Student: One arginine on a helix of the target meets three side chains of my starting nanobody at once. The target is a DUF86 domain-containing protein from unclassified Halobacteriales, possibly just one domain of it.

Target sequence: MTDRTVAAEKLRLVDQYTDELREMRDVPRDEYLADVMRQRAVERSFMNAIQACIDIAEHVRATEGLAPDGTSKEAVEALGDAGIVSAETESRLIEAVGFRNVLAHRYGSIDHDVVYDLLHEDVAWLERFKREVARWLAE

Starting nanobody: EVQLQASGGGLVQAGGSLRLSCAASRSIEDFMLGGWYRQAPGKQRELVASIFDDGIIEYPDSVKGRFAISRDNAENTVYLQMNSLKPEDTAVYYCNTFNLDEGSFWGQGTQVTVSS

Backbone model:
């Protein structure tokens, strides 16, 4: 069914924003903490990547008939319950929904040391999400 | 459009080995993943190996340690080395590839029969 074309298009966005994050992470911590423009660009790329993952979850939930309407967390949970993403990826994406909300709603309270840590440690789950969804799309 | 040709199946005794090949009609360097699946009579098709463009390889527990997937971009071919074969590995084996622009392409199946 061509509805998987929409998921593939959104997965391309995940790939694009993940590449942006990888390009922006090669700086020392003290330089990152002093560079407001890089901070903002990193935050935007994280928000966009996470949103694309959420959009995939909501689209797949609806088109595959996995669960009735619900929250973004419930859409992510539906993907895990259906075996489309692993439990590890499900857990990390649920945490990422919370992080996206912090970025979107509490700009002045952002802990830039935490974002720096995520930039260097946490991009791998985005790649895993991409692989798991791609495998499901290929089936 | 990509055409995939799966080959290398046959009859083999339990404990034996086979090497399956999936030759693509064009370069597969840009494809996001390649995979091998199998389907036994009366069962659903199941994944037996995946290889991704980032080099990550995945196997289900039923074949882990016995099967090895690899890719040769110069030959436009994805391979499945199957060792320590068991009668329950008897199935038609299918290869596929996937990219975001065109979706999934499937090869014709190749029969693998493992006798006890």
């Amino acid at each position: 069914m061509t509805d998987r074309t929409v998921a593939a298009e959104k997965l391309r966005l995940v790939d694009q924003y993940t590449d942006e994050l990888r390009e922006m992470r090669d700086v020392p911590r003290d330089e990152y903490l002093a560079d407001v423009m890089r901070q903002r660009a990193v935050e935007r790329s994280f928000m966009n990547a996470i949103q694309a993952c959420i959009d995939i979850a909501e689209h797949v939930r609806a088109t595959e008939g996995l669960a009735p309407d619900g929250t973004s967390k419930e859409a992510v949970e539906a993907l895990g319950d259906a075996g489309i993403v692993s439990a590890e990826t499900e857990s990390r994406l649920i945490e990422a929904v919370g992080f996206r909300n912090v970025l979107a709603h509490r700009y002045g309270s952002i802990d830039h040391d935490v974002v720096y840590d995520l930039l260097h440690e946490d991009v791998a789950w985005l790649e895993r999400f991409k692989r798991e969804v791609a495998r499901w799309l290929a089936e | 459009e990509v055409q995939l040709q799966a080959s290398g199946g046959g009859l083999v005794q339990a404990g034996g080995s086979l090497r399956l090949s999936c030759a693509a009609s064009r370069s597969i360097e840009d494809f996001m993943l390649g995979g091998w699946y199998r389907q036994a009579p009366g069962k659903q098709r199941e994944l037996v190996a995946s290889i991704f463009d980032d080099g990550i390889i995945e196997y289900p527990d039923s074949v882990k340690g016995r099967f090895a997937i690899s890719r040769d971009n110069a030959e436009n071919t994805v391979y499945l080395q199957m060792n320590s074969l068991k009668p329950e590995d008897t199935a038609v084996y299918y290869c596929n590839t996937f990219n975001l622009d065109e979706g999934s392409f499937w090869g014709q199946g190749t029969q693998v029969t493992v006798s006890s």

Tutor: That is Arg131, numbering each chain sequentially rather than by an antibody scheme. The binder's Phe52 and Ile56 rest against it, and Asp54 forms a salt bridge with it. Every structure and binding effect here is computed, not measured.

Student: What's the verdict on Asp101Glu + Ser104Tyr in the binder's CDR3?

Tutor: Very unfavourable, with much weaker predicted binding and no reliable pose. Asp101 pairs with target Arg12, and Ser104 hydrogen-bonds to the backbone of target Ala138. Glutamate keeps the charge but reaches further, while tyrosine may be too bulky.

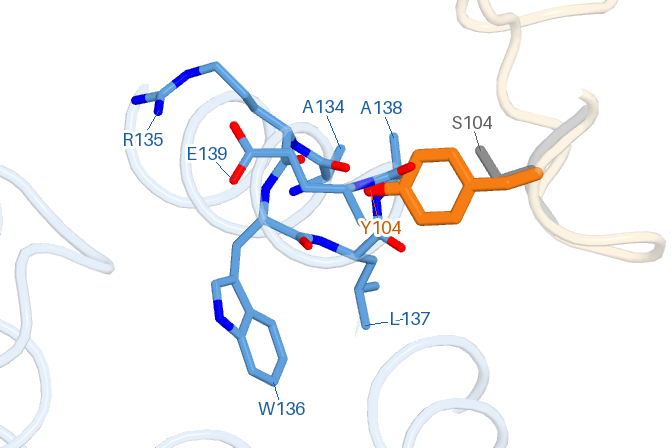
Ser104Tyr overlaid on the earlier pose near target Ala138 and Glu139, with the old side chain gray, the new one orange and target residues blue. Each close-up shows one of several predicted models, with close polar atoms joined by dashes; some don't hold up in repeat predictions, and the text doesn't count them.

Student: Classify the effect of Leu33Glu + Phe98Trp on binding.

Tutor: Sharply decreased, by prediction, with no dependable pose. Leu33 in CDR1 and Phe98 in CDR3 both cover target Ala134 and Ala138. Burying a charge on that nonpolar patch is probably costly, though the larger ring may contribute.

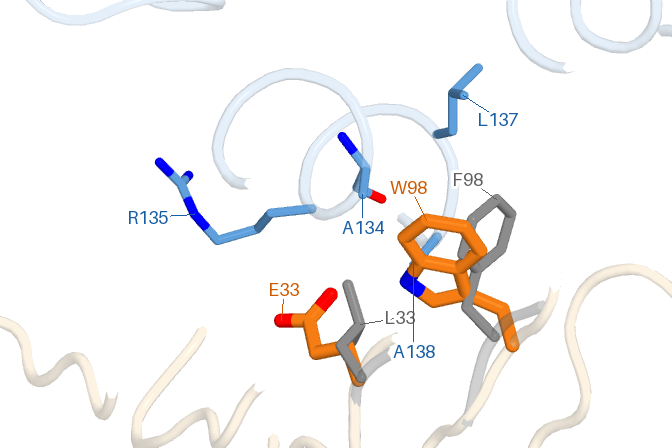
Leu33Glu + Phe98Trp on the earlier pose, by target Ala134, Leu137 and Ala138.

Student: Does Phe52Leu + Asn96Arg damage the interface?

Tutor: Yes, predicted binding suffers badly, and the placement becomes uncertain. Leucine removes CDR2's flat ring from target Arg131. Arginine swaps CDR3's short hydrogen-bonding partner for the target's Ala138 backbone for a long cation near target Arg135.

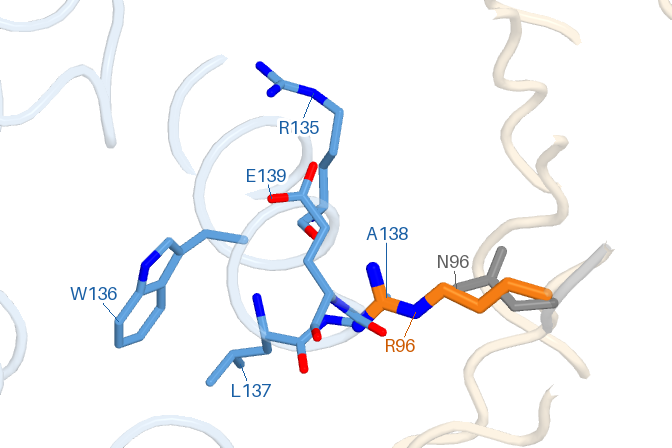
Asn96Arg on the earlier pose, beside target Arg135 and Ala138.

Student: Say what Phe52Glu + Ser104Ile does to the interaction.

Tutor: It loosens the modelled interaction greatly, leaving no convincing pose. Glutamate might seem suited to target Arg131, but it sacrifices the ring's broad contact. Isoleucine also lacks the hydroxyl that serine can offer target Ala138.

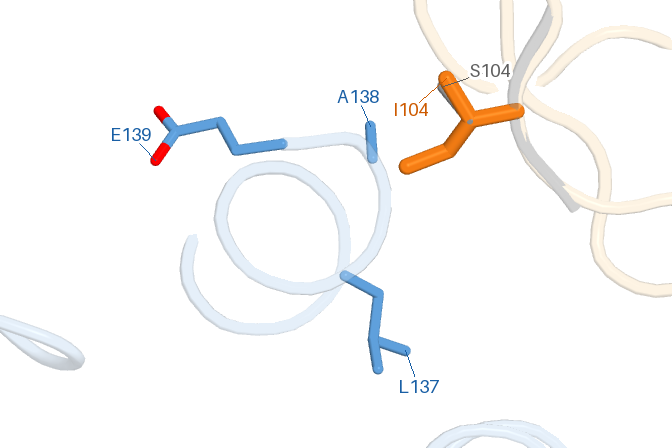
Ser104Ile on the earlier pose, near target Leu137, Ala138 and Glu139.

Student: What does Leu33Ala + Phe52Tyr do to affinity?

Tutor: It raises predicted affinity, making this mutant the best design so far. Ala33 keeps target Ala134 but lets go of Ala138. Tyr52 still lies against target Arg131 and adds a hydrogen bond to Arg135. That arginine loses its salt bridge with binder Glu58 but gains bonds to binder Tyr37 and the Gly34 backbone. Binder Met32 also reaches target Leu11. The smaller side chain and new hydroxyl may together help Arg135 settle in.

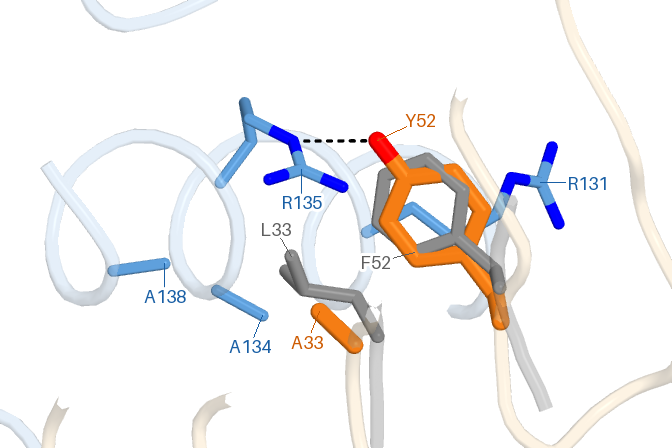
Leu33Ala + Phe52Tyr with target Arg131, Ala134, Arg135 and Ala138.

Student: Does Met32Val + Tyr52Trp leave binding better or worse than that design?

Tutor: Much worse in the prediction, and the nanobody sits elsewhere. Met32 in CDR1 spans target Leu11, Asp15, Lys130 and Ala134, whereas Val32 only grazes target Arg44. Trp52 abandons the two arginines for target Met37, Arg40 and Ala41, perhaps because it fits poorly between them.

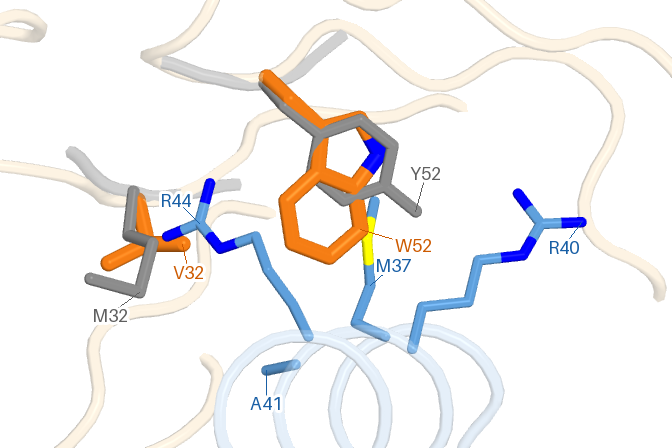
Met32Val + Tyr52Trp, with the old binder laid onto the new pose by target Met37, Arg40, Ala41 and Arg44.

Student: What's the verdict on Ala33Val + Phe98Trp?

Tutor: Unfavourable, with weaker predicted binding. Val33 still touches target Ala134, and Trp98 adds target Ala8 and Leu11 to the phenylalanine's contacts. But binder Tyr52 and Tyr37 lose their hydrogen bonds to target Arg135 and Glu139 respectively, and Met32 leaves target Leu11. The extra bulk may push neighbours out of position.

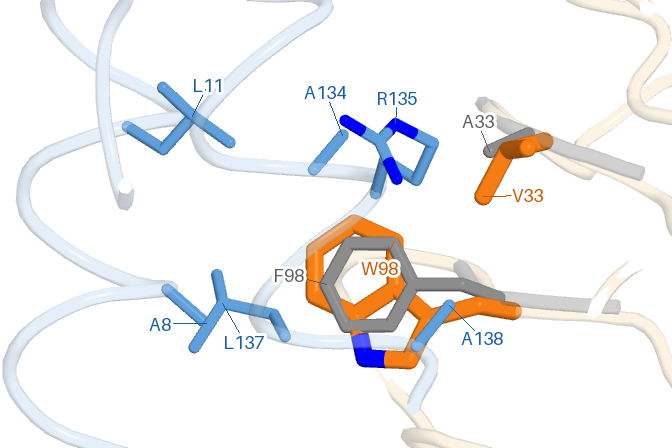
Ala33Val + Phe98Trp among target Ala8, Leu11, Ala134, Leu137 and Ala138.

Student: How would you classify Asp54Tyr + Asp101Gln?

Tutor: Predicted binding is greatly decreased, and no pose is trustworthy. Two salt bridges are given up, from CDR2 to target Arg131 and from CDR3 to target Arg12. Removing Asp54's charge from beside target Glu127 apparently cannot compensate.

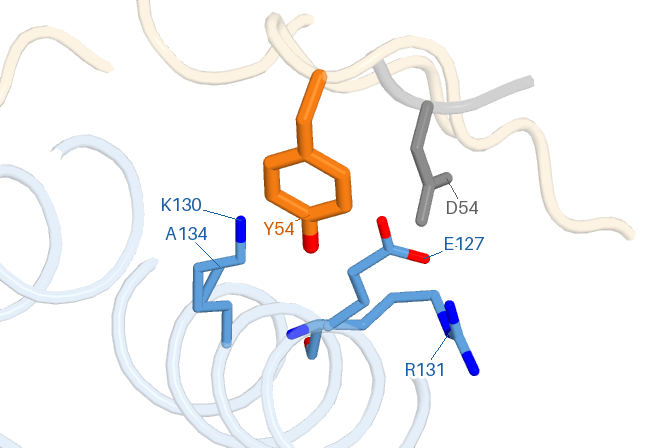
Asp54Tyr with target Glu127, Lys130 and Arg131.

Student: Does Tyr52Lys + Asp53Ser harm the interface?

Tutor: Yes, modelled binding suffers severely, without a clear pose. Lysine puts a positive charge where tyrosine meets two target arginines. Serine gives up CDR2's salt bridge between Asp53 and target Lys130. Both changes plausibly clash with the needs of this positive surface.

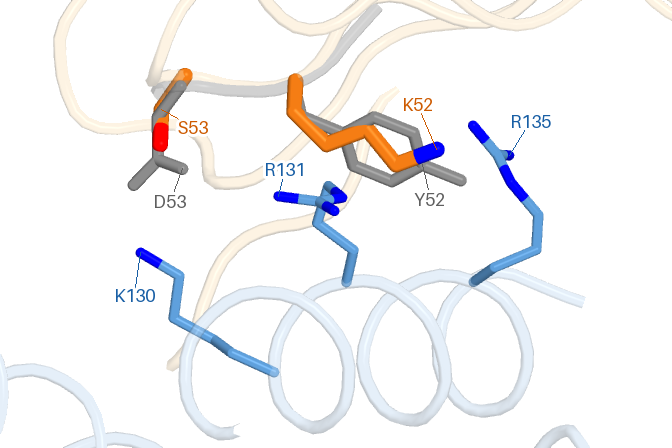
Tyr52Lys + Asp53Ser on the earlier pose, facing target Lys130, Arg131 and Arg135.

Student: What does Leu100Ile + Ser104Leu do to the interaction?

Tutor: It loosens it considerably in the prediction, which finds no firm placement. Leu100 in CDR3 lies against target Ala8, Leu11 and Arg12, where isoleucine's earlier branch may fit differently. Position 104 again loses the small polar side chain beside target Ala138.

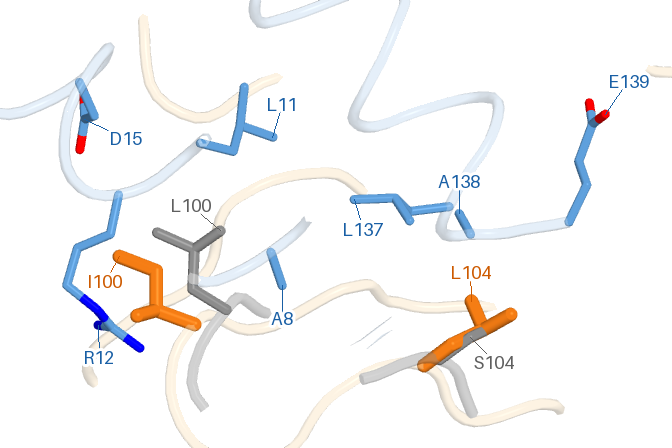
Leu100Ile + Ser104Leu on the earlier pose, near target Leu11, Arg12 and Ala138.

Student: And what does Gly34Pro + Leu100Phe do to affinity?

Tutor: It raises the computed affinity, so this becomes the best design so far. Phe100 keeps target Leu11 and Arg12, trading Ala8 for Asp15. Pro34 retains the backbone hydrogen bond to target Arg135, which now also bonds to binder Ser50 and the Ala33 backbone. Met32 slips off target Leu11 and Ala134. Proline may stiffen CDR1 while the ring covers more helix, but their contributions cannot be separated.

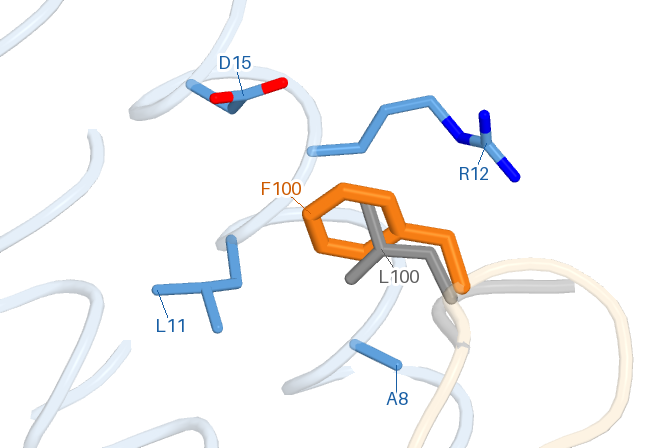
Leu100Phe against target Ala8, Leu11, Arg12 and Asp15.

Student: Is Asp54Leu + Phe100Asp better or worse than that?

Tutor: Far worse, as modelled, with no credible pose. Leucine cannot form the salt bridge to target Arg131. Aspartate at 100 could attract target Arg12, but it strips the cover from Leu11 and risks repulsion from Asp15.

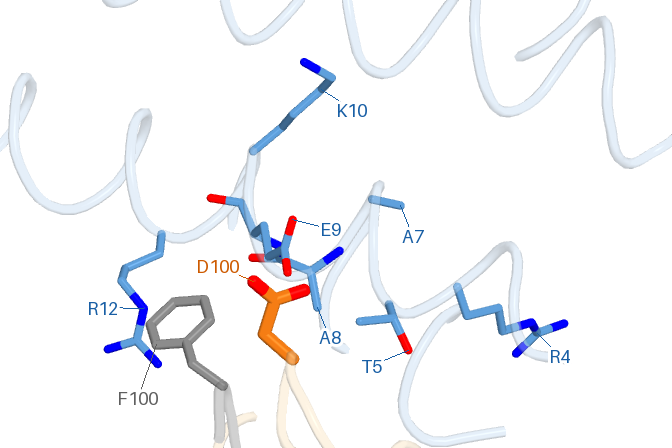
Phe100Asp on the earlier pose, near target Ala8, Glu9 and Arg12.

Student: What's the verdict on Ser50Gly + Asp54Asn in CDR2?

Tutor: Strongly unfavourable for predicted binding, and the pose is unresolved. Glycine drops Ser50's hydrogen bond to target Arg135. Asparagine keeps aspartate's shape beside target Arg131 but not its charge, suggesting that these small polar interactions matter.

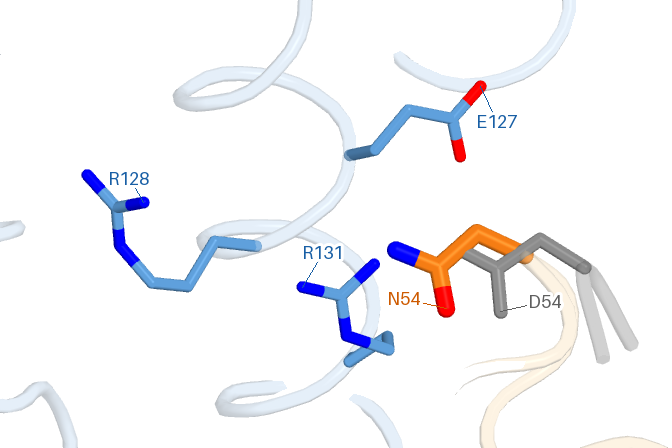
Asp54Asn on the earlier pose, by target Glu127, Arg128 and Arg131.

Student: Classify Met32Asp + Tyr52Gln.

Tutor: A large predicted decrease, with no reliable placement. Met32 leans on target Lys130, but an aspartate there would also be near the target's acidic Asp15. Glutamine can hydrogen-bond, yet lacks the ring that Tyr52 presents to target Arg131 and Arg135.

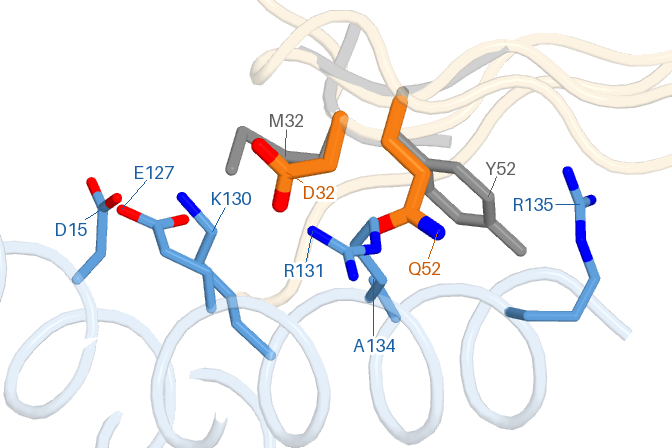
Met32Asp + Tyr52Gln on the earlier pose, with target Asp15, Lys130, Arg131 and Arg135.

Student: Does Ala33Val + Pro34Met damage the interface?

Tutor: Yes, binding is expected to suffer heavily. Val33 keeps target Ala134, but both positions lose their backbone bonds to Arg135, and Met34 makes no lasting contact. Binder Ser50 and Tyr52 lose their bonds to that arginine too, as Tyr37 does to target Glu139. Larger side chains here seem to disrupt the whole network.

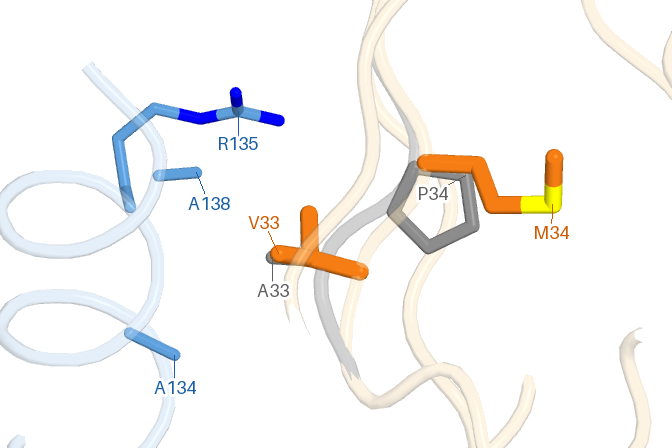
Ala33Val + Pro34Met beside target Ala134, Arg135 and Ala138.

Student: Say what Ser50Thr + Tyr52Trp does to the interaction.

Tutor: It greatly loosens the computed interaction, and no pose stands out. Both original hydroxyls bond to target Arg135. Threonine keeps one but adds a methyl, while tryptophan loses the other and widens the ring, so crowding is plausible.

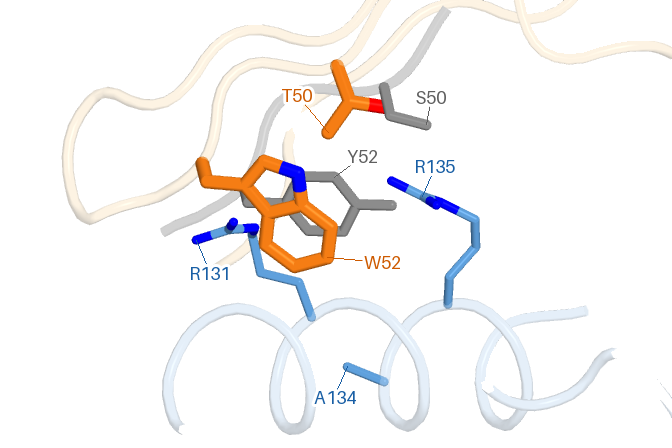
Ser50Thr + Tyr52Trp with target Arg131, Ala134 and Arg135.

Student: What happens to affinity with Ala33Ile + Asp101Gln?

Tutor: Predicted affinity falls steeply, with no dependable pose. Isoleucine brings branched bulk to where Ala33 nestles against target Ala134 and Arg135. Glutamine removes the charge that pairs with target Arg12. Either could be responsible.

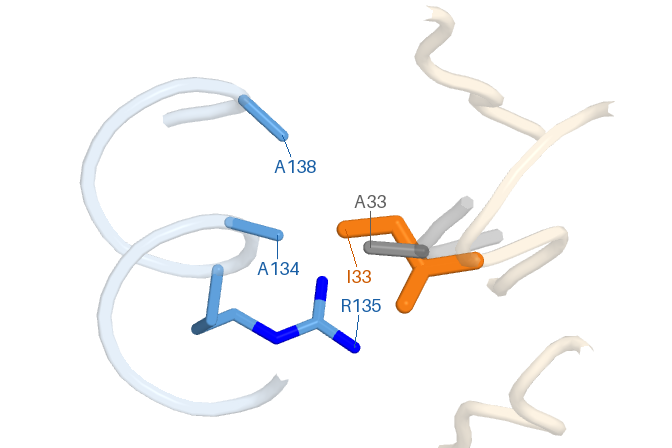
Ala33Ile near target Ala134, Arg135 and Ala138.

Student: Is Met32Ile + Ile56Val better or worse than the best design so far?

Tutor: Better, by prediction, and both replacements are kept. Ile32 only brushes target Lys130 and Ala134, where methionine rested on Lys130. Val56 in CDR2 touches target Arg131 as isoleucine did, and Ala33 stops packing against Arg135 but keeps its backbone bond. These contacts do not explain the gain.

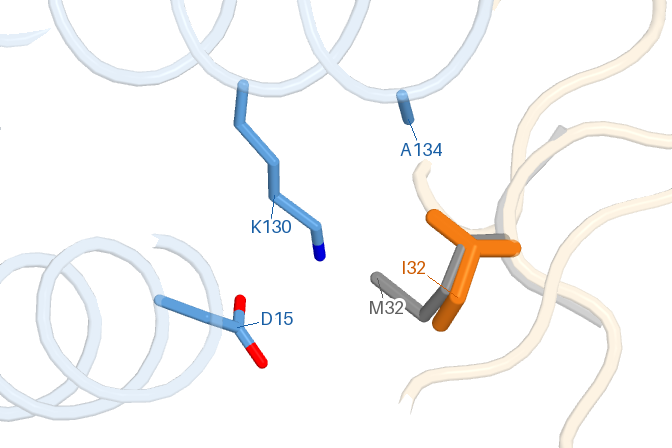
Met32Ile beside target Asp15, Lys130 and Ala134.

Student: Which design comes out best overall?

Tutor: That mutant, which carries Met32Ile + Leu33Ala + Gly34Pro + Phe52Tyr + Ile56Val + Leu100Phe. Its modelled interface is confident, and its predicted binding is far better than at the start.

Final nanobody: EVQLQASGGGLVQAGGSLRLSCAASRSIEDFIAPGWYRQAPGKQRELVASIYDDGVIEYPDSVKGRFAISRDNAENTVYLQMNSLKPEDTAVYYCNTFNFDEGSFWGQGTQVTVSS

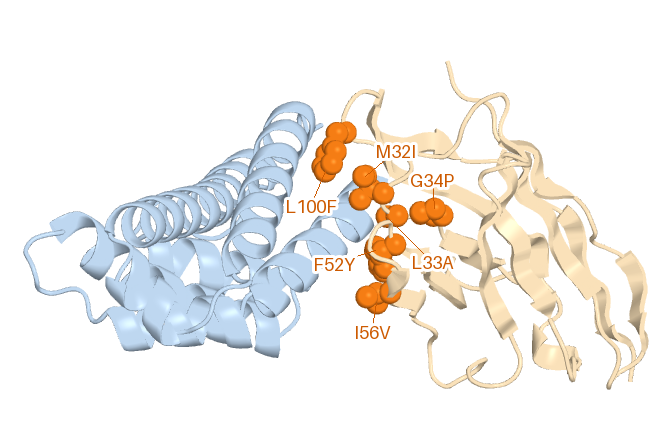
The final complex, with the target pale blue, the binder pale orange and side chains that differ from the start as orange spheres.

Student: So what does this target want from a binder?

Tutor: The predictions favour surrounding target Arg135 with hydrogen-bond partners: binder Tyr37, Ser50, Tyr52, Asn96 and the backbone of a compact Ala33 and Pro34. They favour aspartates at 53, 54 and 101 for target Lys130, Arg131 and Arg12, with Tyr52 and a nonpolar residue at 56 lying against Arg131. Binder Phe98 covers the patch of target Ala134, Leu137 and Ala138, while Phe100 covers Leu11 and Arg12. Small, polar Ser104 and Asn96 hold the target's Ala138 backbone, and binder Tyr37 and Trp106 meet target Glu139.

The predictions argue against neutralising those aspartates, putting acids at 32, 33 or 100, enlarging 98 or 104, using valine or isoleucine at 33, and replacing Tyr52 with tryptophan or a non-aromatic residue. Every replacement comes paired with another, so each of these preferences remains an inference.